# Interface swaps in an antibody Fv against a Phaeodactylibacter helix-turn-helix regulator

The starting design is an antibody Fv that sits across helices and adjoining loops of a helix-turn-helix transcriptional regulator from Phaeodactylibacter sp.

Target, possibly a single domain: MAMYISKNINFLRKGLGFTQGDVAEKIGKTIATVSDYEKGRSLPPLDITVKLCNLFGVTLDELVSRDLAREGYSPQQPLPKEHTDKGNPELLNRLLVQKLEEVAEELKENYPEAYRKLKLEELIRKGK

Starting design: VH: DVHLQESGPGLVKPSQSLSLTCYVTGYSITSVSLWTWIRQFPGNKLEWMGYILHDGSTSYNPSLKNRISITRDTSKNQFFLKLNSVTAEDTASYYCAALIFAPGGWMDYWGQGTTLTVSS VL: QIVLTQSPAIMSASPGEKVTLTCSASSTIDDGFLYWYQQKPGSSPKLWIYSTSNLASGVPARFSGSGSGTSYSLTISSLEAEDGASYFCHQFLFSGSTFGGGTKLEIK

Structure prediction before any mutation:
Amino acid sequence: MAMYISKNINFLRKGLGFTQGDVAEKIGKTIATVSDYEKGRSLPPLDITVKLCNLFGVTLDELVSRDLAREGYSPQQPLPKEHTDKGNPELLNRLLVQKLEEVAEELKENYPEAYRKLKLEELIRKGK
Amino acid sequence: DVHLQESGPGLVKPSQSLSLTCYVTGYSITSVSLWTWIRQFPGNKLEWMGYILHDGSTSYNPSLKNRISITRDTSKNQFFLKLNSVTAEDTASYYCAALIFAPGGWMDYWGQGTTLTVSS
Amino acid sequence: QIVLTQSPAIMSASPGEKVTLTCSASSTIDDGFLYWYQQKPGSSPKLWIYSTSNLASGVPARFSGSGSGTSYSLTISSLEAEDGASYFCHQFLFSGSTFGGGTKLEIK
């Protein structure tokens, strides 16, 4: 429910030995922008969030929705029960779809090639 | 439990290549992590040799750049060190190590080390 | 190519004393990437302090780290017999890492 993206960016970057400059170069942003993301002063757009997931070797859910520093990460950890609770996950799903729609609009306007490659319209439609 | 273990020949002749394997259990080498080779010379000095990232990209100590190669086999969950054209100065204990995150933060894991002697 | 210098190479102290180990860098480094390792004879190095001042899990509170720029230190407020070990400073960066030469701390 809570978003951990700012904390996770800082945590993952430091644990892999990356400077903010290293991350900035990889995602096509400035050091100041990476600093703002880590402090929570701004949220990365969806295309940048995907670049961060690729850079750090984590999924979007892991980067955004899990407190990685507290929970840890185990590749052999059992998946959560594969089926979501229909009642509770239905509300969560609507909230996530709303957020994805907000970010998809920004991505579509500013980064049309990335928007097309990511096929976010399909993901949003399946979430509805 | 994450566990790392080095394996290699123990003795190598000058001008030949040194090859070491790191066996990793309890964590996938393709999951978020930084995989490392470090050596310790007689007299206790440590030298970082290189990294291989979870995506396979590498970073090497500039002093070794022309001689070193770090690779992996993801199907066996192993990563490797190759050092070419060795001399007696490459005699050392060789460690594989990693930073892996666990509950409460990043944890370092080290193998036991394996001694390699370069001698005629 | 950052050089980390630790002097002296060997230091002796008695239980109960305050001990400070130093690490000097050849140029300014980011203190978020300055680490300390402890190594006892016959064992692998072990992360002791990360990001200049944060104790790794299980490290006794008598240890502390400080520094910035080119000058870093590890301090033991009241030395205990089990603290005898070699201590290495380390700059941890994916693009290139460096260890200091180490200080062996011997207990009198």
């Amino acid at each position: 429910m809570a978003m951990y993206i700012s904390k996770n960016i800082n945590f993952l970057r430091k644990g892999l030995g990356f400077t903010q400059g290293d991350v900035a170069e990889k995602i096509g942003k400035t050091i100041a922008t990476v600093s703002d993301y880590e402090k929570g002063r701004s949220l990365p757009p969806l295309d940048i969030t995907v670049k961060l997931c690729n850079l750090f070797g984590v999924t979007l859910d892991e980067l955004v929705s899990r407190d990685l520093a507290r929970e840890g990460y185990s590749p052999q950890q059992p998946l959560p029960k594969e089926h979501t609770d229909k009642g509770n996950p239905e509300l969560l799903n609507r909230l996530l779809v709303q957020k994805l729609e907000e970010v998809a609009e920004e991505l579509k306007e500013n980064y049309p090639e990335a928007y097309r490659k990511l096929k976010l319209e399909e993901l949003i439609r399946k979430g509805k | 439990d994450v566990h790392l273990q080095e394996s290699g020949p123990g003795l190598v002749k000058p001008s030949q290549s040194l090859s070491l394997t790191c066996y990793v259990t309890g964590y996938s080498i393709t999951s978020v992590s930084l995989w490392t080779w470090i050596r310790q010379f007689p007299g206790n000095k440590l030298e970082w040799m290189g990294y291989i990232l979870h995506d396979g990209s590498t970073s090497y100590n500039p002093s070794l750049k022309n001689r070193i190669s770090i690779t992996r086999d993801t199907s066996k969950n192993q990563f490797f060190l190759k050092l070419n054209s060795v001399t007696a100065e490459d005699t050392a204990s060789y460690y594989c190590a990693a930073l892996i995150f666990a509950p409460g933060g990043w944890m370092d894991y080290w193998g036991q080390g394996t001694t390699l002697t370069v001698s005629s | 190519q950052i050089v980390l210098t630790q002097s002296p190479a060997i230091m002796s102290a008695s239980p109960g004393e305050k001990v400070t180990l130093t690490c000097s860098a050849s140029s300014t480094i980011d203190d978020g990437f300055l680490y300390w390792y402890q190594q006892k004879p016959g064992s692998s190095p072990k992360l002791w302090i990360y990001s200049t001042s944060n104790l790794a899990s299980g490290v006794p509170a008598r240890f502390s780290g400080s520094g910035s720029g080119t000058s870093y230190s590890l301090t033991i407020s009241s030395l205990e017999a089990e603290d005898g070990a070699s201590y290495f400073c380390h700059q941890f960066l994916f693009s290139g890492s460096t260890f200091g030469g180490g200080t062996k701390l011997e207990i009198k």

Numbering is sequential along each chain. Heavy-chain F101 and W106 cover target F11 and L12, while heavy-chain V32, L34 and H54 gather around target L16. Light-chain F33, F92 and F94 line the target from K14 to F18. All structures and binding outcomes here are computed predictions, with no measurements behind them.

## 1. Heavy-chain P103Y

With P103Y, predicted affinity falls. Proline rests against target E71 and G72, whereas tyrosine only grazes E71, and the pose shifts. Proline's rigidity may help shape CDR-H3. The starting design remains the parent sequence.

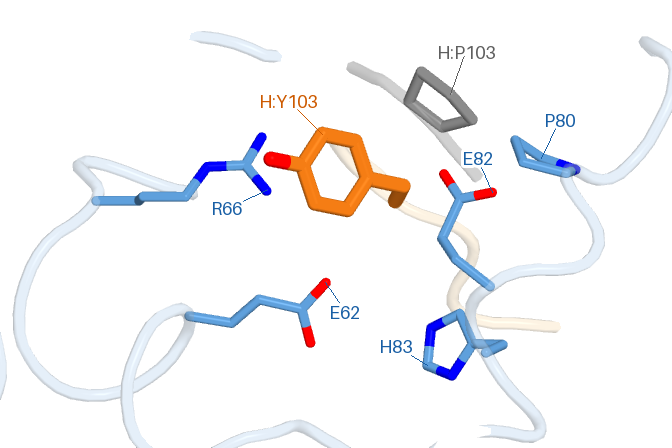
Heavy-chain P103Y near target E62 and R66 in the new pose, with the old side chain gray, the new one orange and target residues blue. Only one of the repeated predictions is pictured each time, with dashes for its possible hydrogen bonds; only those that persist from model to model count as bonds in the text.

## 2. Heavy-chain F101D + light-chain F33D + F92D

The predicted verdict is a greatly impaired binder, with no reliable pose. The phenylalanines cover target residues including F11, L12, K14 and L16. Small, charged aspartates are probably costly to bury there.

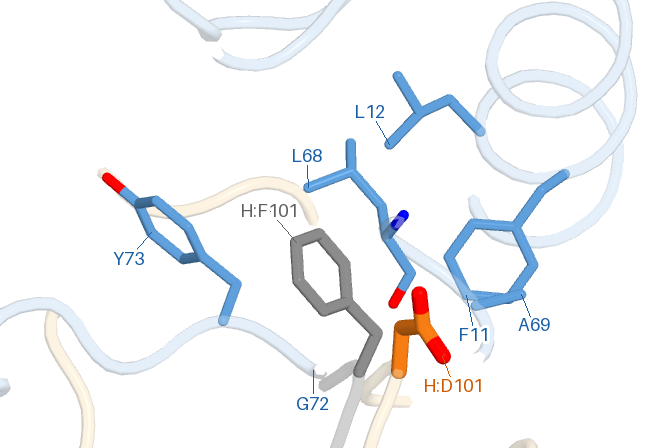
Heavy-chain F101D overlaid on the earlier pose, beside target F11, L12 and Y73.

## 3. Heavy-chain S31Y

For this variant, modelled binding strength grows. Tyrosine keeps serine's contact with target Y73 and reaches target E62, adding packing and a hydrogen bond. That longer reach from CDR-H1 plausibly explains the gain, and the variant becomes the parent sequence.

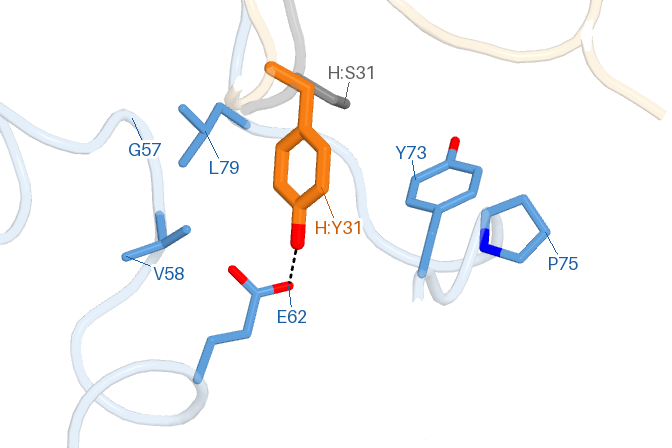
Heavy-chain S31Y beside target E62 and Y73.

## 4. Heavy-chain Y27F + L53P + light-chain F33Y + L93F

With these swaps in place, predicted binding is far weaker than for the parent sequence. No dependable pose emerges. Heavy-chain L53 normally meets target F18, and proline may distort CDR-H2, but its effect is not isolated.

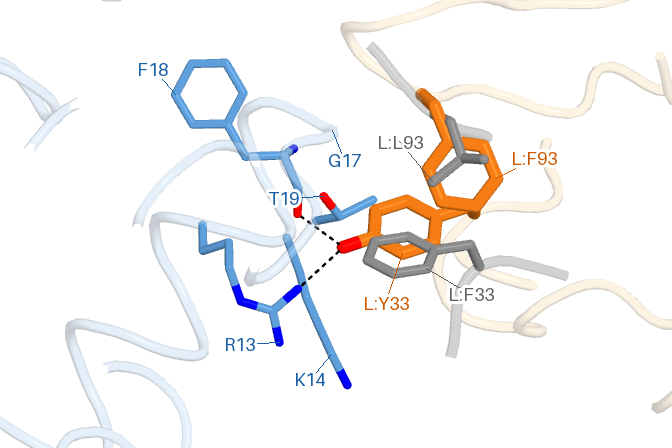
Light-chain F33Y + L93F beside target K14, G17 and T19.

## 5. Heavy-chain G26V + V32F + light-chain F94V

Computed affinity falls sharply. Heavy-chain F32 reaches target L12 and L55 but gives up valine's contact with target V58. The pose shifts, and heavy-chain H54 and W106 lose hydrogen bonds to the target backbone. New framework contacts apparently do not compensate.

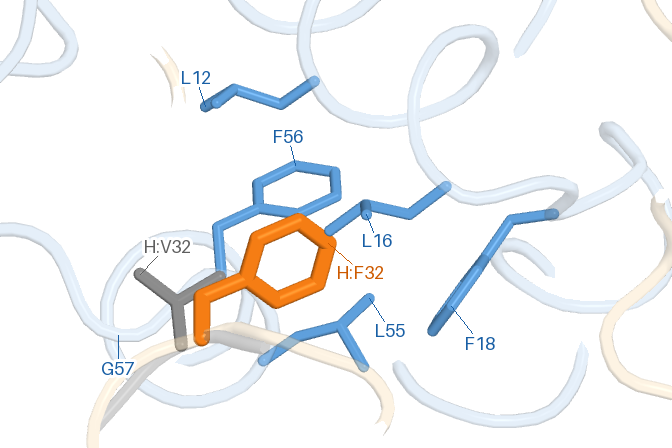
Heavy-chain V32F in the new pose, among target L12, L16, L55 and F56.

## 6. Heavy-chain T30S + Y31S + F101E

The verdict is a severely impaired binder in the prediction, and its pose is uncertain. The swaps remove the tyrosine that bonds to target E62 and put a charge where phenylalanine meets target F11 and L68. Either could hurt.

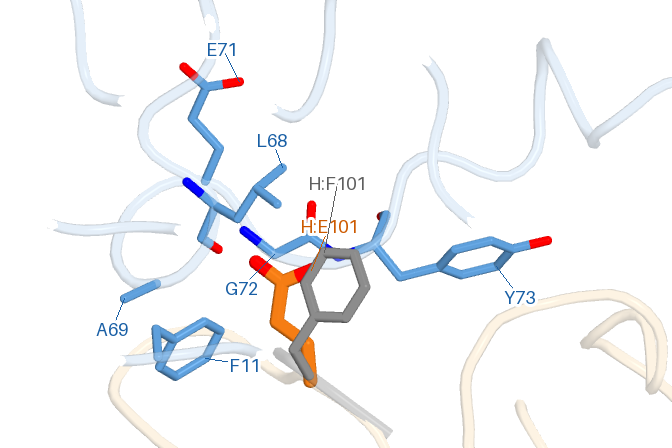
Heavy-chain F101E overlaid on the earlier pose, beside target F11, L68 and Y73.

## 7. Heavy-chain Y31L

For Y31L, predicted binding strength persists. Leucine gives up the hydrogen bond to target E62 and lies against target Y73 and P75, while heavy-chain V32 regains target Y73. Nonpolar packing seems to offset the lost bond. The parent sequence keeps tyrosine.

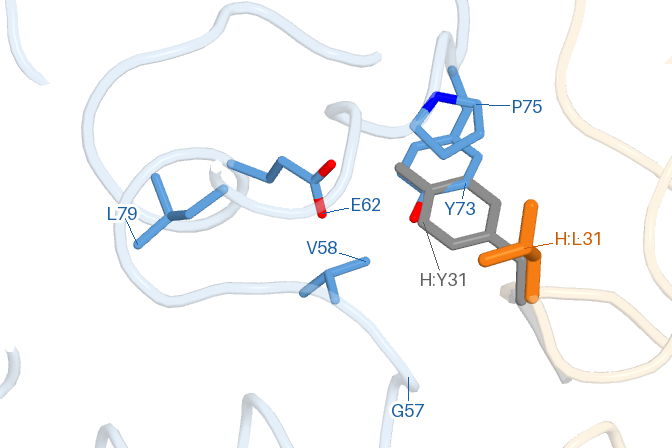
Heavy-chain Y31L beside target E62, Y73 and P75.

## 8. Heavy-chain Y31K + L53I + light-chain F33N

Binding is expected to be much weaker than for the parent sequence. Lysine loses target E62 and Y73, isoleucine only skims target F18, and asparagine lets go of the target loop around G17. The loss may be shared among these sites.

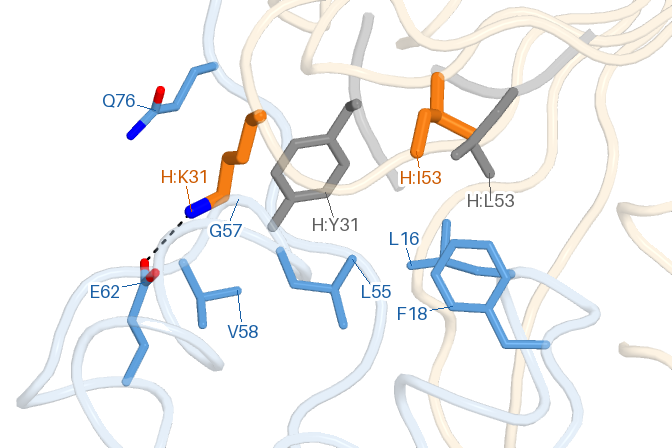
Heavy-chain Y31K + L53I near target F18, G57 and E62.

## 9. Heavy-chain Y31L + F101I + A102G

Predicted affinity rises. Isoleucine retains target F11, G72 and Y73 but loses target L68 and a backbone hydrogen bond, while glycine stays peripheral. Since Y31L alone is neutral, the CDR-H3 pair probably contributes, though the contacts do not show how. This variant becomes the parent sequence.

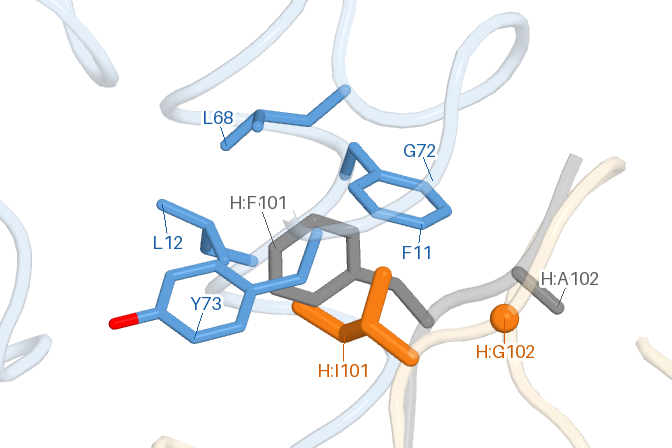
Heavy-chain F101I + A102G beside target F11, G72 and Y73.

## 10. Heavy-chain S33D + L53I + I101R + light-chain Y35W

The computed verdict is a heavily impaired binder. Arginine leaves target G72 and Y73 and lies against nonpolar target F11 and L12, probably a poor setting for a charge. Heavy-chain I53 also has less contact than leucine with target F18.

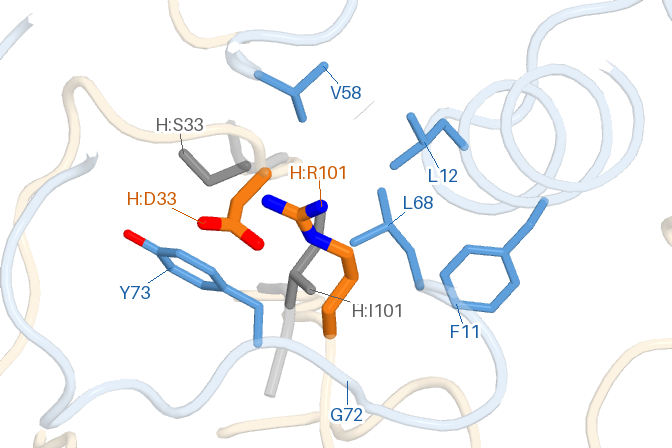
Heavy-chain I101R + S33D in the new pose, with target F11, L12 and Y73.

## 11. Heavy-chain L53D + W106Q + light-chain F94H

Modelled binding strength shrinks greatly. Tryptophan spans target F11, L12, G15 and L16, whereas glutamine offers only a hydrogen bond to the G15 backbone. Aspartate loses target F18, while histidine preserves its position's contacts. Lost hydrophobic coverage is the likely cause.

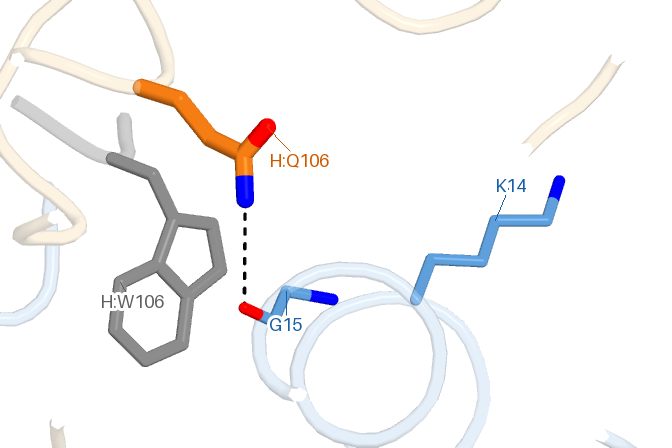
Heavy-chain W106Q in the new pose, beside target K14 and G15.

## 12. Heavy-chain H54F + M107R + light-chain F33I + F92H

With these swaps, predicted binding is stronger than for the parent sequence. Heavy-chain F54 trades a hydrogen bond for broader packing across target L16, F56 and G57. Light-chain H92 covers less surface but bonds to the backbone of target G15. Either could help, whereas the new arginine and isoleucine make little or no contact. All four swaps carry forward.

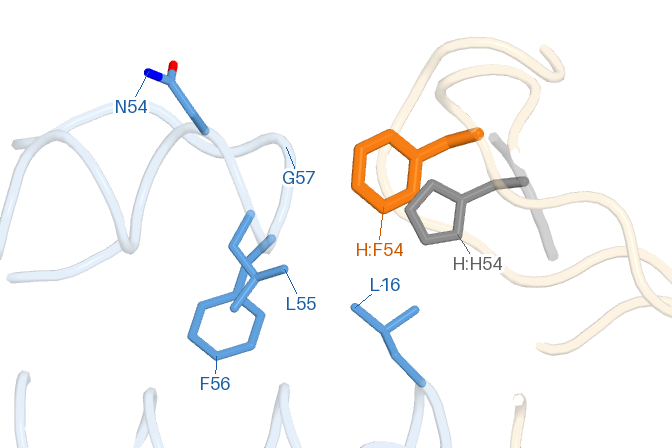
Heavy-chain H54F beside target L16, F56 and G57.

## 13. Heavy-chain T30S + L34Y + F54L + light-chain D30V

Expected affinity drops steeply. Tyrosine gains a hydrogen bond to the backbone of target L16, but leucine loses the packing of heavy-chain F54. The pose shifts, and heavy-chain L31 and V32 leave target Y73, suggesting a poorer overall fit.

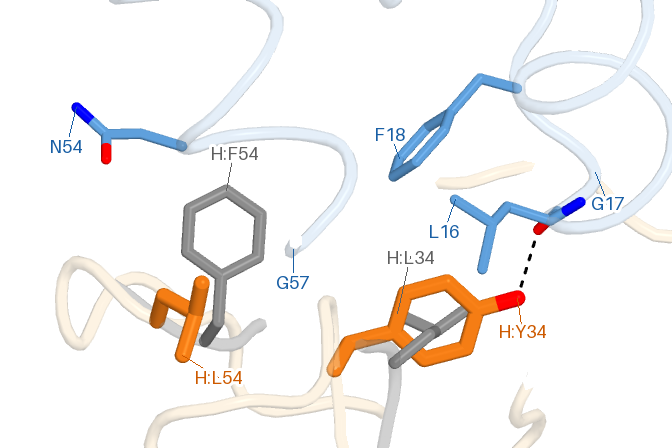
Heavy-chain F54L + L34Y in the new pose, near target L16, F18 and G57.

## 14. Heavy-chain I101Y

The predicted verdict is a greatly impaired binder. Tyrosine adds target L12 and L68, but isoleucine's backbone hydrogen bond with target Y73 disappears, as does heavy-chain V32's contact there. Phenylalanine is tolerated in earlier parent sequences, so the hydroxyl or the altered surroundings may matter more than the ring.

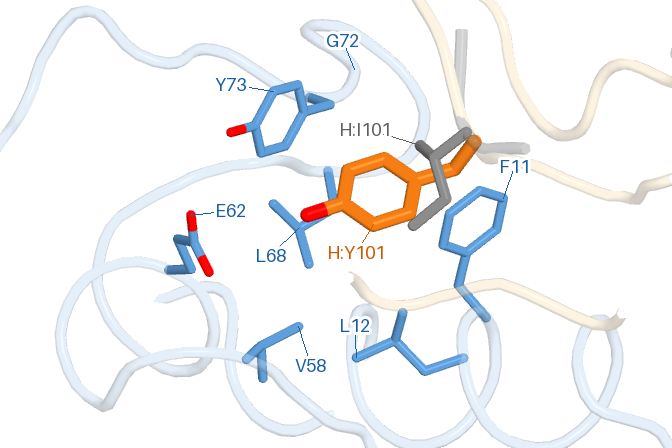
Heavy-chain I101Y among target F11, L12, L68 and Y73.

## 15. Heavy-chain D55N + light-chain L93V + F94V

For this variant, computed binding strength shrinks. Light-chain V94 keeps phenylalanine's contacts with target G17 and F18, including the backbone hydrogen bond, and the other sites remain marginal. The contacts leave the decline unexplained.

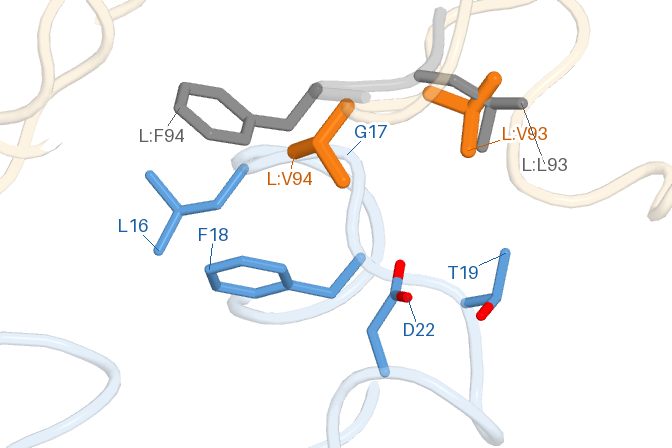
Light-chain F94V + L93V beside target G17, F18 and T19.

## 16. Light-chain L93Q

With L93Q in place, predicted binding is about the same as for the parent sequence. Glutamine settles against target T19, which leucine only brushes, and light-chain D30 gains a salt bridge with target R13. These edge contacts seem to add little, and the swap is not kept.

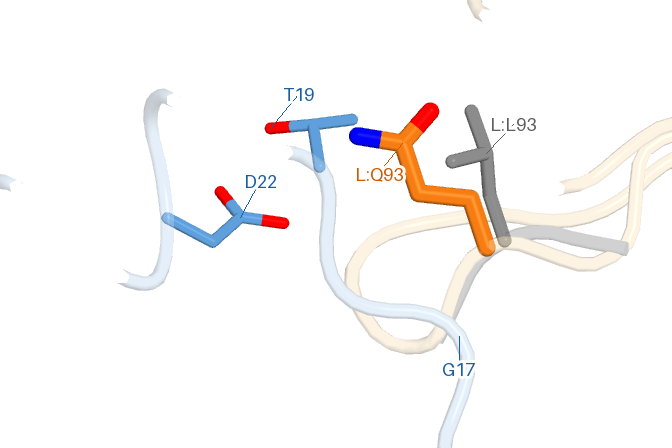
Light-chain L93Q beside target G17, T19 and D22.

## 17. Heavy-chain L31S + F54H + I101L

Modelled affinity falls a long way. Serine and leucine preserve their positions' contacts, and histidine adds hydrogen bonds to the target backbone at L55 through G57. However, heavy-chain P103 loses target E71, and heavy-chain G104 its bond to target A69. CDR-H3 may be less well seated, though no single swap can be blamed.

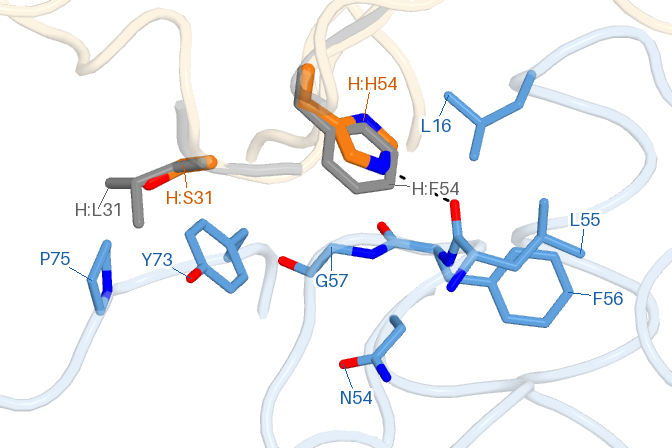
Heavy-chain F54H + L31S in the new pose, near target F56, G57 and Y73.

## The final design and what the target wants

Variant 12 is the best design, with a confidently modelled interface and far stronger predicted binding than the start. It carries heavy-chain S31L + H54F + F101I + A102G + M107R and light-chain F33I + F92H.

Final sequence: VH: DVHLQESGPGLVKPSQSLSLTCYVTGYSITLVSLWTWIRQFPGNKLEWMGYILFDGSTSYNPSLKNRISITRDTSKNQFFLKLNSVTAEDTASYYCAALIIGPGGWRDYWGQGTTLTVSS VL: QIVLTQSPAIMSASPGEKVTLTCSASSTIDDGILYWYQQKPGSSPKLWIYSTSNLASGVPARFSGSGSGTSYSLTISSLEAEDGASYFCHQHLFSGSTFGGGTKLEIK

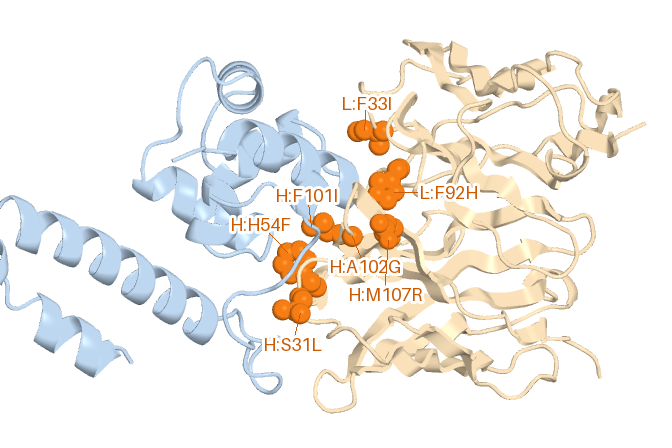
The final complex, with the target pale blue, the binder pale orange and side chains that differ from the start as orange spheres.

The predictions favor hydrophobic coverage of target F11, L12, L16 and F56. On the heavy chain, that means aromatic W106 and F54 alongside compact V32, L34 and I101. Tyrosine or leucine suits heavy-chain position 31, beside target Y73.

Hydrogen bonds to the target backbone frame this patch: heavy-chain G104 and G105 to target A69, light-chain H92 to target G15, and light-chain F94 to target G17.

The predictions favor keeping heavy-chain P103 and avoiding tyrosine there or at heavy-chain position 101. Combined swaps also argue against charge at heavy-chain 101 and against replacing heavy-chain L53 or W106. Extra contacts alone do not ensure better predicted binding, especially when the pose shifts.